Researcher: The target is a bacterial GIY-YIG domain-containing protein: MFDILDKYKTQDHFFLTPENDLQTVCNAPADKSGVYVIYALKKGRVELIYIGHSGKIEKDGSLSIRNEGLGGLKDEIINGQQFGKTPAHIAWKKQMARENIEALNIYWYVTHNTRYTDCPEVLKRNLLRQHQDIFGVFPKWNKSI

The starting design is an antibody Fv: VH: QVQLVQSGAEVKKPGSSVKVSCKASGGSFSTKTISWVRQAPGQGLEWMGSIYPGDGDTNYAQKFQGRVTITADESTSTAYMELSSLRSEDTAVYYCAREEIMRFPHWGQGTLVTVSS VL: DIQMTQSPSSVSASVGDRVTITCRASQGILRWFNWYQQKPGKAPKLLIYAASSLQSGVPSRFSGSGSGTDFTLTISSLQPEDFATYYCQQVYIGVTFGQGTKVEIK

Computed backbone of the complex, before any changes:
């Protein structure tokens, strides 16, 4: 679906199920920034339900790439607040149960290295627009751009 | 501990229908998708479709749309696949498989259906 | 429909050989991809899921790699029990199997 993501060689994925724990299974780096994409597994079907990012745009418009243990892709995934102030490592399982989602499959992509630095927020907005162009809506768990 | 036991072999004439059963034991029946896969003699695996037993939601491969009907009975933990308007090329072993997070770790023993005049 | 094309269709190999089987999807499927082994008269057996994750009870000589459209199954040192037919499977949109690769004794 998102061919642009093939550019990013530092990537991986992991599953969240009712039986495991997001803090334990998340293999995303704590010191890198980029984007992540969440797929829901429901009734033998795959649905893209969320696109997120790690990386901050400063007031002067420059990219702040977090490379410390607080922040980065791991922190943004574990502590995301898609459902109010409750962090993802608590809230996602509750929401999965409400929607009868069997599991989530989370793909993450580091968007910077020694050769390039791509802004995670800009990339996330481009991915959301591509999803909207194809499906007419944003992913179910995305509330804003 | 998950077991899928299928009904016995069948011999059918062209133009008739066949209904194969797949009884599941061990684990939850209603919350796991059951798929049907066939294999003609000397040929590869061909996915036919699936059902979510809890609400009866089905998904069919386009090749079989209109000829295949997949059903489930929660009270007996049994899934069924019915293939209509049989032809000689429908001669195959028919498998049921239970899905686990988009993979098929559990398979029935297979049911040979022979279509001959 | 997503088409899955395996190469080669058969391999003649000896015990101890390294065997590589490839599978190509007609469109990107990320890592929604599995490998199965099948012996005559038996149901398929799951080997690899999510392109590279080893199913419980499967020997470590089996490995998988790939993402997107191009996927590889490798048997690092072929054993007598590995002579079988191998199938790739996509599970991204519906389910499609490859046509199979038969690994035969040379």

How does it sit?

Modeller: Every structure and outcome here is computed, and none comes from a measurement. Binder residues carry HC or LC for heavy or light chain, and unprefixed residues are the target's. Numbering runs sequentially along each chain, without an antibody scheme.

The light chain and CDR-H3 cover a strand surface that includes Phe15, Tyr39, Leu41, Val46 and Tyr107. CDR-H2 meets the basic residues alongside it, with HC Asp55 forming a salt bridge to Lys43 and HC Asp57 to Arg45.

Researcher: LC Tyr92, in CDR-L3, rests against Val46. What does Y92S do?

Modeller: That swap is computed to be strongly unfavorable, and the variant has no reliable docked position. Serine is probably too small to cover the hydrophobic valine as the ring does.

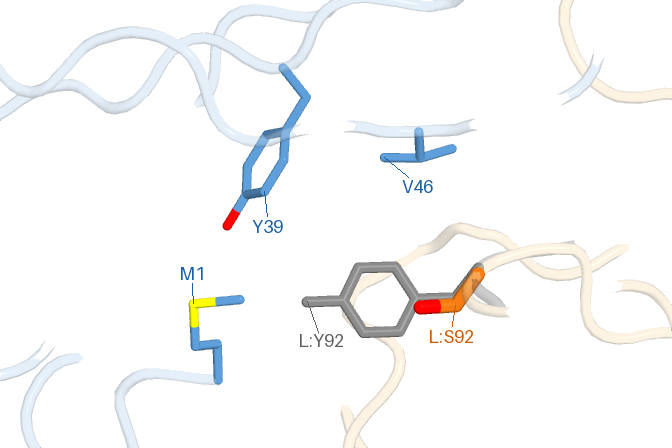
LC Y92S near target Met1, Tyr39 and Val46, with the old side chain gray, the new one orange and target residues blue. The close-ups each come from a single predicted structure, whose polar contacts are dashed; the text follows the consensus of the predictions, so the two can differ.

Researcher: HC Met102, in CDR-H3, lies against Leu41 and Gly44. What about M102R?

Modeller: It is computed to be highly favorable and becomes the best design so far. Arginine keeps those contacts and adds a hydrogen bond to the Gly44 backbone, so it likely serves as both a greasy stem and a polar anchor. Elsewhere, salt bridges form from HC Lys32 to Glu102 and from HC Asp57 to Lys43. HC Ile101 reaches Ala103, while LC Trp32 leaves Leu41.

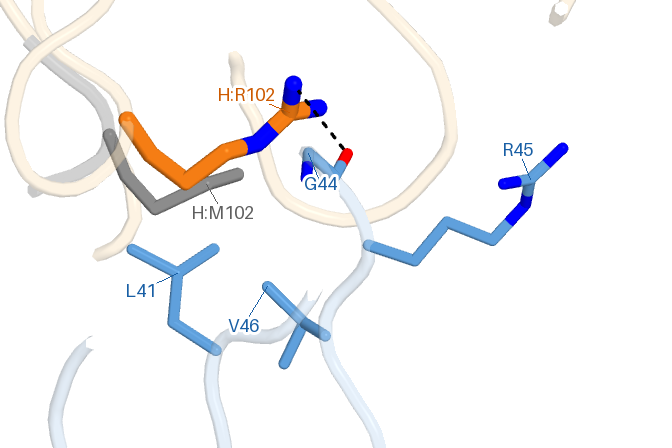
HC M102R with target Leu41, Gly44, Arg45 and Val46.

Researcher: Next door, HC Arg103 only grazes Phe15. How does R103W fare?

Modeller: The variant is computed to be much less favorable than the best design so far, and its placement is uncertain. So faint a contact doesn't explain that, though the arginine may help shape CDR-H3.

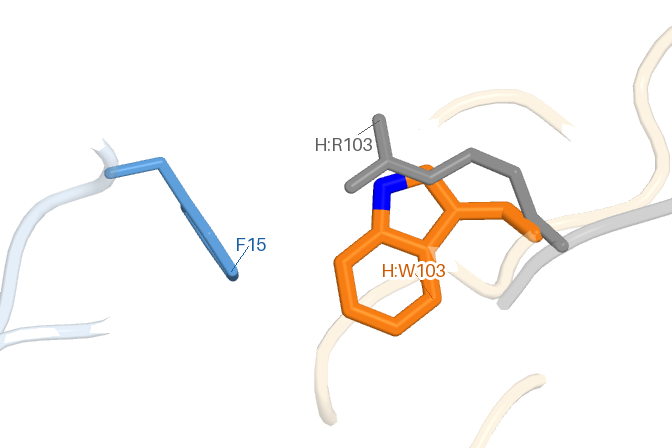
HC R103W beside target Phe15.

Researcher: HC Glu99, also in CDR-H3, just brushes Gly44. And E99Y?

Modeller: This is computed to be very unfavorable, with no trustworthy model of the complex. The contacts offer little explanation, but a bulky ring might crowd the base of the loop.

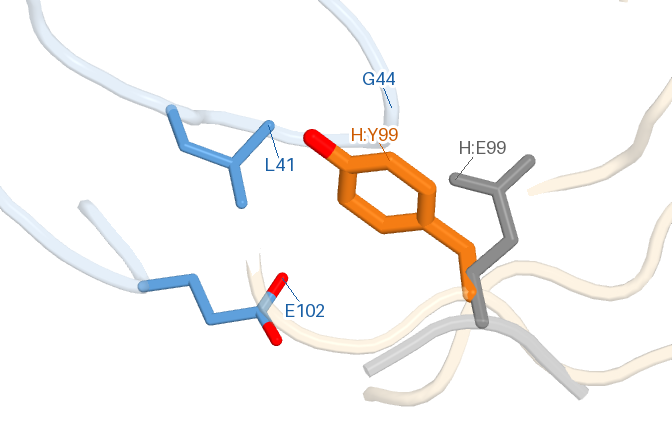
HC E99Y, laid onto the earlier design's pose, with target Leu41, Gly44 and Glu102.

Researcher: HC Ile101 touches Phe15, Leu41, Glu102 and Ala103, and its backbone hydrogen-bonds to Glu102. What happens with I101R?

Modeller: The change is computed to be heavily unfavorable, and no dependable pose emerges. Despite the nearby glutamate, this largely hydrophobic spot probably suits a compact branched side chain better than a long charged one.

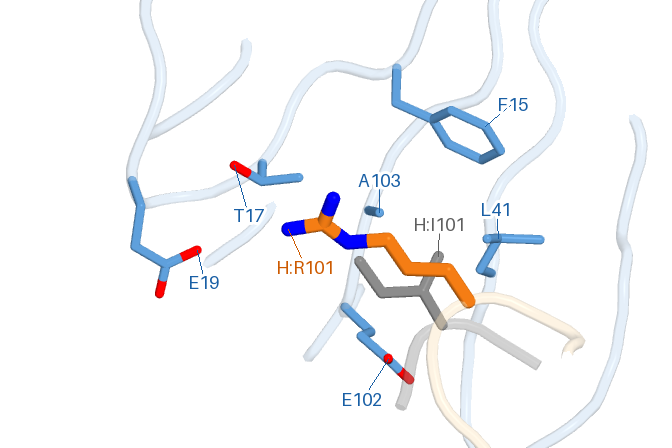
HC I101R among target Phe15, Leu41, Glu102 and Ala103.

Researcher: HC Arg102 contacts Leu41 and hydrogen-bonds to the Gly44 backbone. What does R102H give?

Modeller: Histidine is computed to be unfavorable. It keeps those interactions and also touches Arg45 and Val46, but the salt bridge from HC Asp57 to Lys43 goes. The hydrogen bond alone evidently isn't enough, and arginine's reach or charge may matter too.

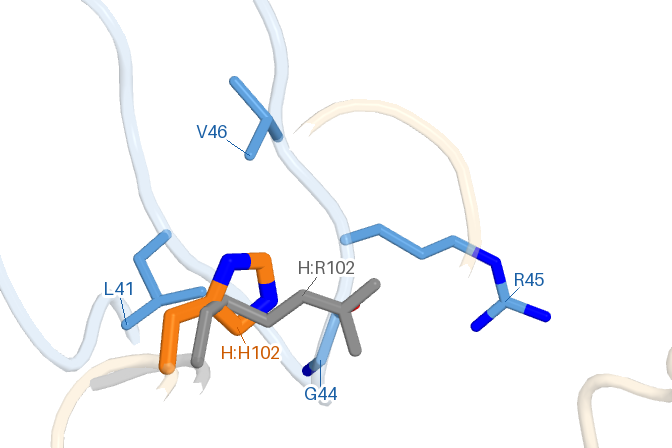
HC R102H with target Leu41, Gly44, Arg45 and Val46.

Researcher: And R102Q, replacing that same HC arginine against Leu41 and Gly44?

Modeller: It is computed to be unfavorable too. Glutamine touches Leu41 and Val46 but lets go of Gly44, and the same salt bridge disappears. A shorter, neutral side chain seems a poor substitute, so arginine stays.

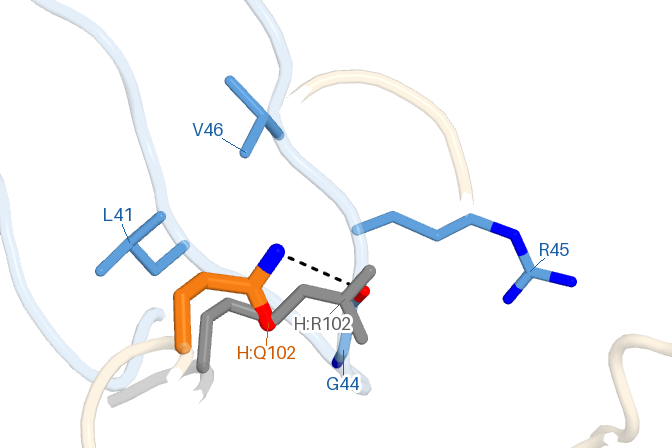
HC R102Q with target Leu41, Gly44, Arg45 and Val46.

Researcher: LC Trp32, in CDR-L1, now touches Val46 and Asn105. What about W32F?

Modeller: By a wide margin, this is computed to be favorable, and it joins HC M102R in the best design so far. Phenylalanine keeps both contacts and also reaches Tyr39 and Leu41. HC Arg102 gains Val46, while HC Ile101 loses Leu41. The smaller ring probably nestles better against the strands.

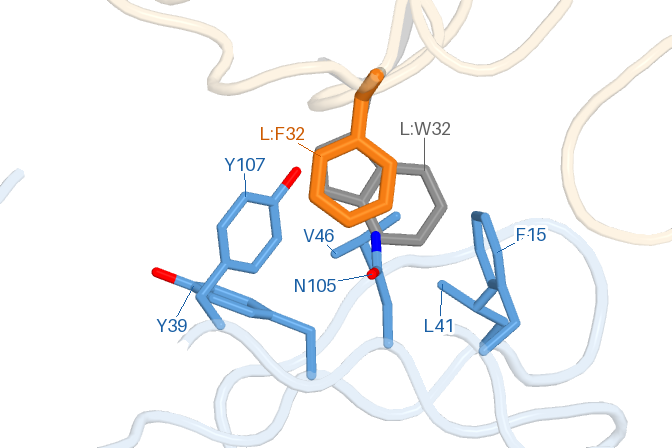
LC W32F facing target Tyr39, Leu41, Val46 and Asn105.

Researcher: HC Tyr52, in CDR-H2, leans on Lys43. What is the effect of Y52F?

Modeller: It is computed to be about neutral, so tyrosine stays. Phenylalanine meets Lys43 too, suggesting that the hydroxyl adds little.

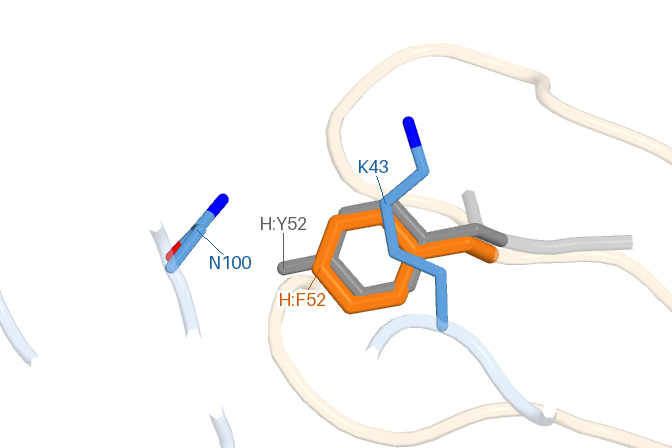
HC Y52F near target Lys43 and Asn100.

Researcher: HC Thr58 hydrogen-bonds to Arg45 through its backbone. What comes of T58W?

Modeller: There is essentially no computed change, and the swap isn't kept. The hydrogen bond survives, although HC Asn59 loses touch with Arg45. A bond made by the backbone probably leaves the side chain fairly free to vary.

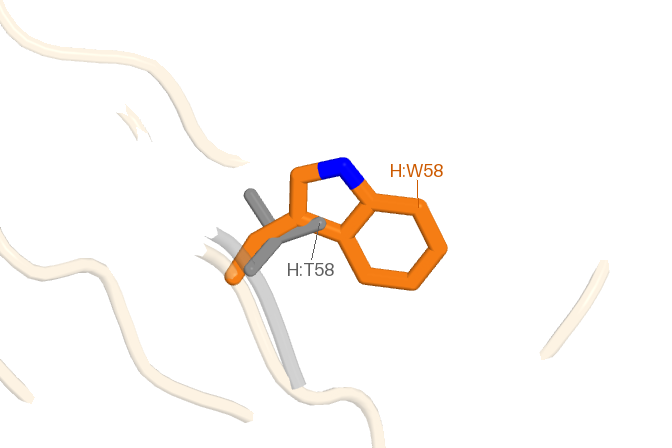
HC T58W, with no target residue close enough to be drawn.

Researcher: HC Thr33, in CDR-H1, sits against Gly44 and hydrogen-bonds to its backbone. How about T33V?

Modeller: The variant is computed to be roughly level with the best design so far, which stands. Valine has a similar shape but no hydroxyl, and it touches Lys43 instead. HC Asn59 again leaves Arg45. The threonine's hydrogen bond appears dispensable.

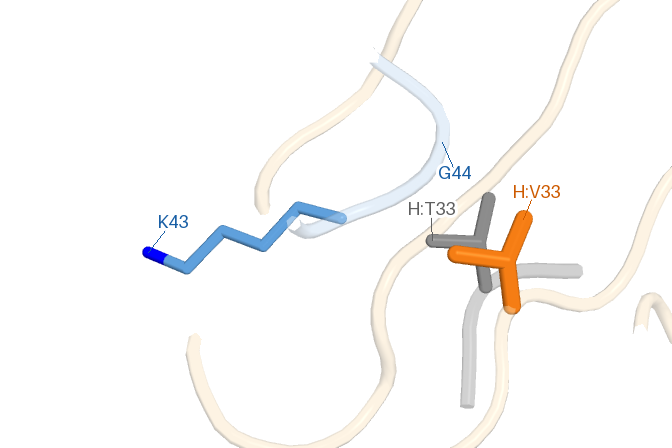
HC T33V beside target Lys43 and Gly44.

Researcher: HC Arg102 now lies along Leu41, Gly44 and Val46, still bonded to the Gly44 backbone. What does R102P do?

Modeller: Proline is computed to be sharply unfavorable. It touches only Phe15. HC Ile101 regains Leu41 but loses Phe15 and its backbone bond to Glu102, and HC Lys32 loses its salt bridge. Proline cannot donate a hydrogen bond, and its rigid backbone likely reshapes the loop.

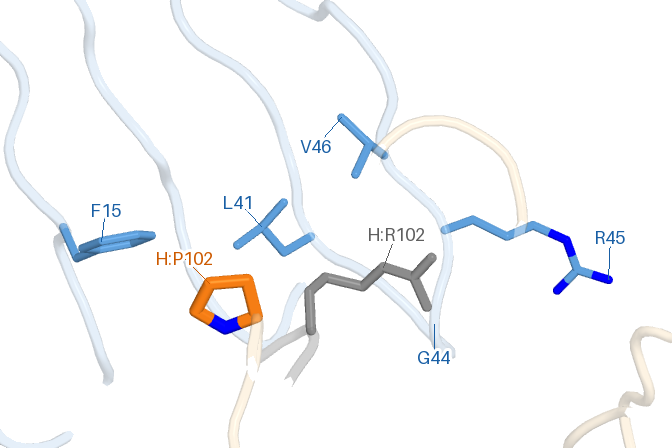
HC R102P with target Phe15, Leu41, Gly44 and Val46.

Researcher: HC Lys32, in CDR-H1, makes a salt bridge with Glu102. What about K32H?

Modeller: The swap is computed to be near neutral and isn't carried forward. Histidine hardly reaches Glu102, so the salt bridge seems to contribute little.

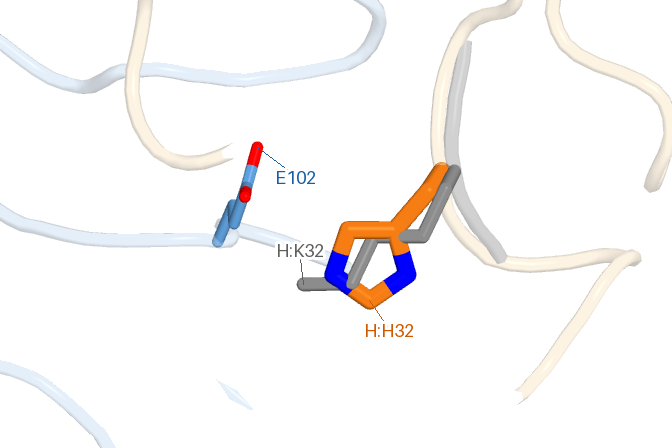
HC K32H near target Glu102.

Researcher: And K32Y, in place of that same HC lysine paired with Glu102?

Modeller: Again the computed difference is negligible, and lysine remains. Tyrosine only skims Glu102, which supports the idea that this position needs no positive charge.

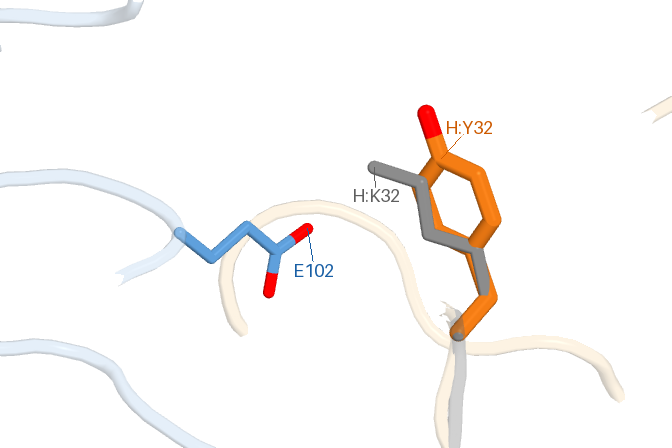
HC K32Y near target Glu102.

Researcher: LC Arg31, in CDR-L1, has a salt bridge to Asp12, touches His13 and bonds to Tyr107 through its backbone. How does R31S fare?

Modeller: It is computed to be neither better nor worse to any real degree, so arginine is retained. Serine keeps the backbone bond and makes hydrogen bonds to His13 and Tyr107, which may offset the lost salt bridge.

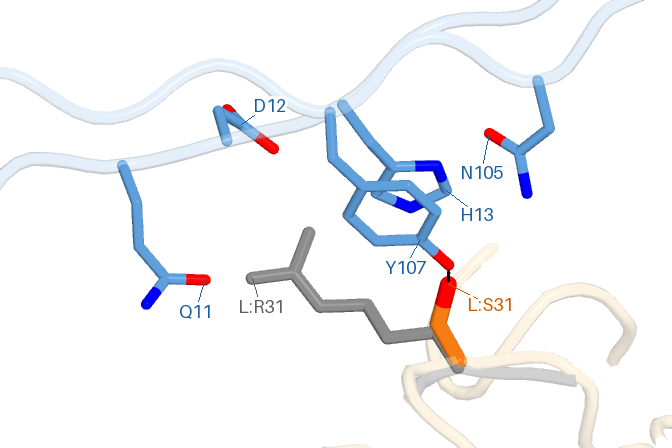
LC R31S with target Asp12, His13 and Tyr107.

Researcher: Which design comes out best overall?

Modeller: The one carrying HC M102R + LC W32F. It is computed to be far more favorable than the start, with a confidently predicted interface. Its sequence is: VH: QVQLVQSGAEVKKPGSSVKVSCKASGGSFSTKTISWVRQAPGQGLEWMGSIYPGDGDTNYAQKFQGRVTITADESTSTAYMELSSLRSEDTAVYYCAREEIRRFPHWGQGTLVTVSS VL: DIQMTQSPSSVSASVGDRVTITCRASQGILRFFNWYQQKPGKAPKLLIYAASSLQSGVPSRFSGSGSGTDFTLTISSLQPEDFATYYCQQVYIGVTFGQGTKVEIK

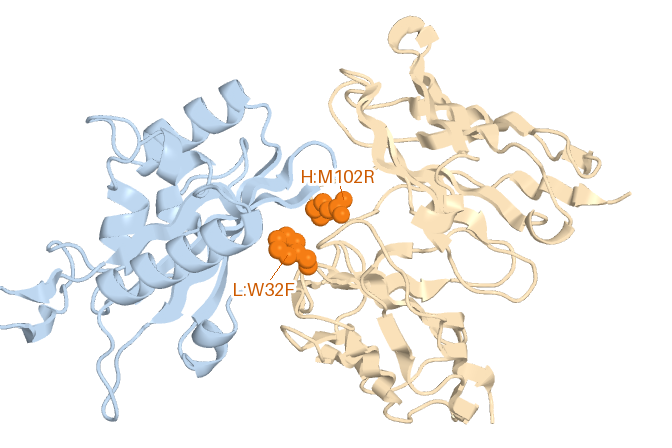
The final complex, with the target pale blue, the binder pale orange and the side chains that differ from the start as orange spheres.

Researcher: What does this target want from a binder?

Modeller: The predictions favor close coverage of the hydrophobic surface around Phe15, Tyr39, Leu41 and Val46. That means phenylalanine over tryptophan at LC 32, a large ring like tyrosine at LC 92, and a nonpolar side chain like isoleucine at HC 101. At HC 102 they favor arginine, which lies along that surface and bonds to the Gly44 backbone, over methionine, histidine, glutamine and especially proline.

The surrounding polar contacts look more forgiving, since HC 32, 33, 52 and 58 and LC 31 each tolerate the swaps tried. HC Asp55 and HC Asp57 complement Lys43 and Arg45, but no variant replaces them.

The predictions argue against shrinking LC Tyr92 to serine, putting arginine at HC 101, or placing bulky aromatics at HC 99 and 103, even though the original residues at those last two positions scarcely meet the target.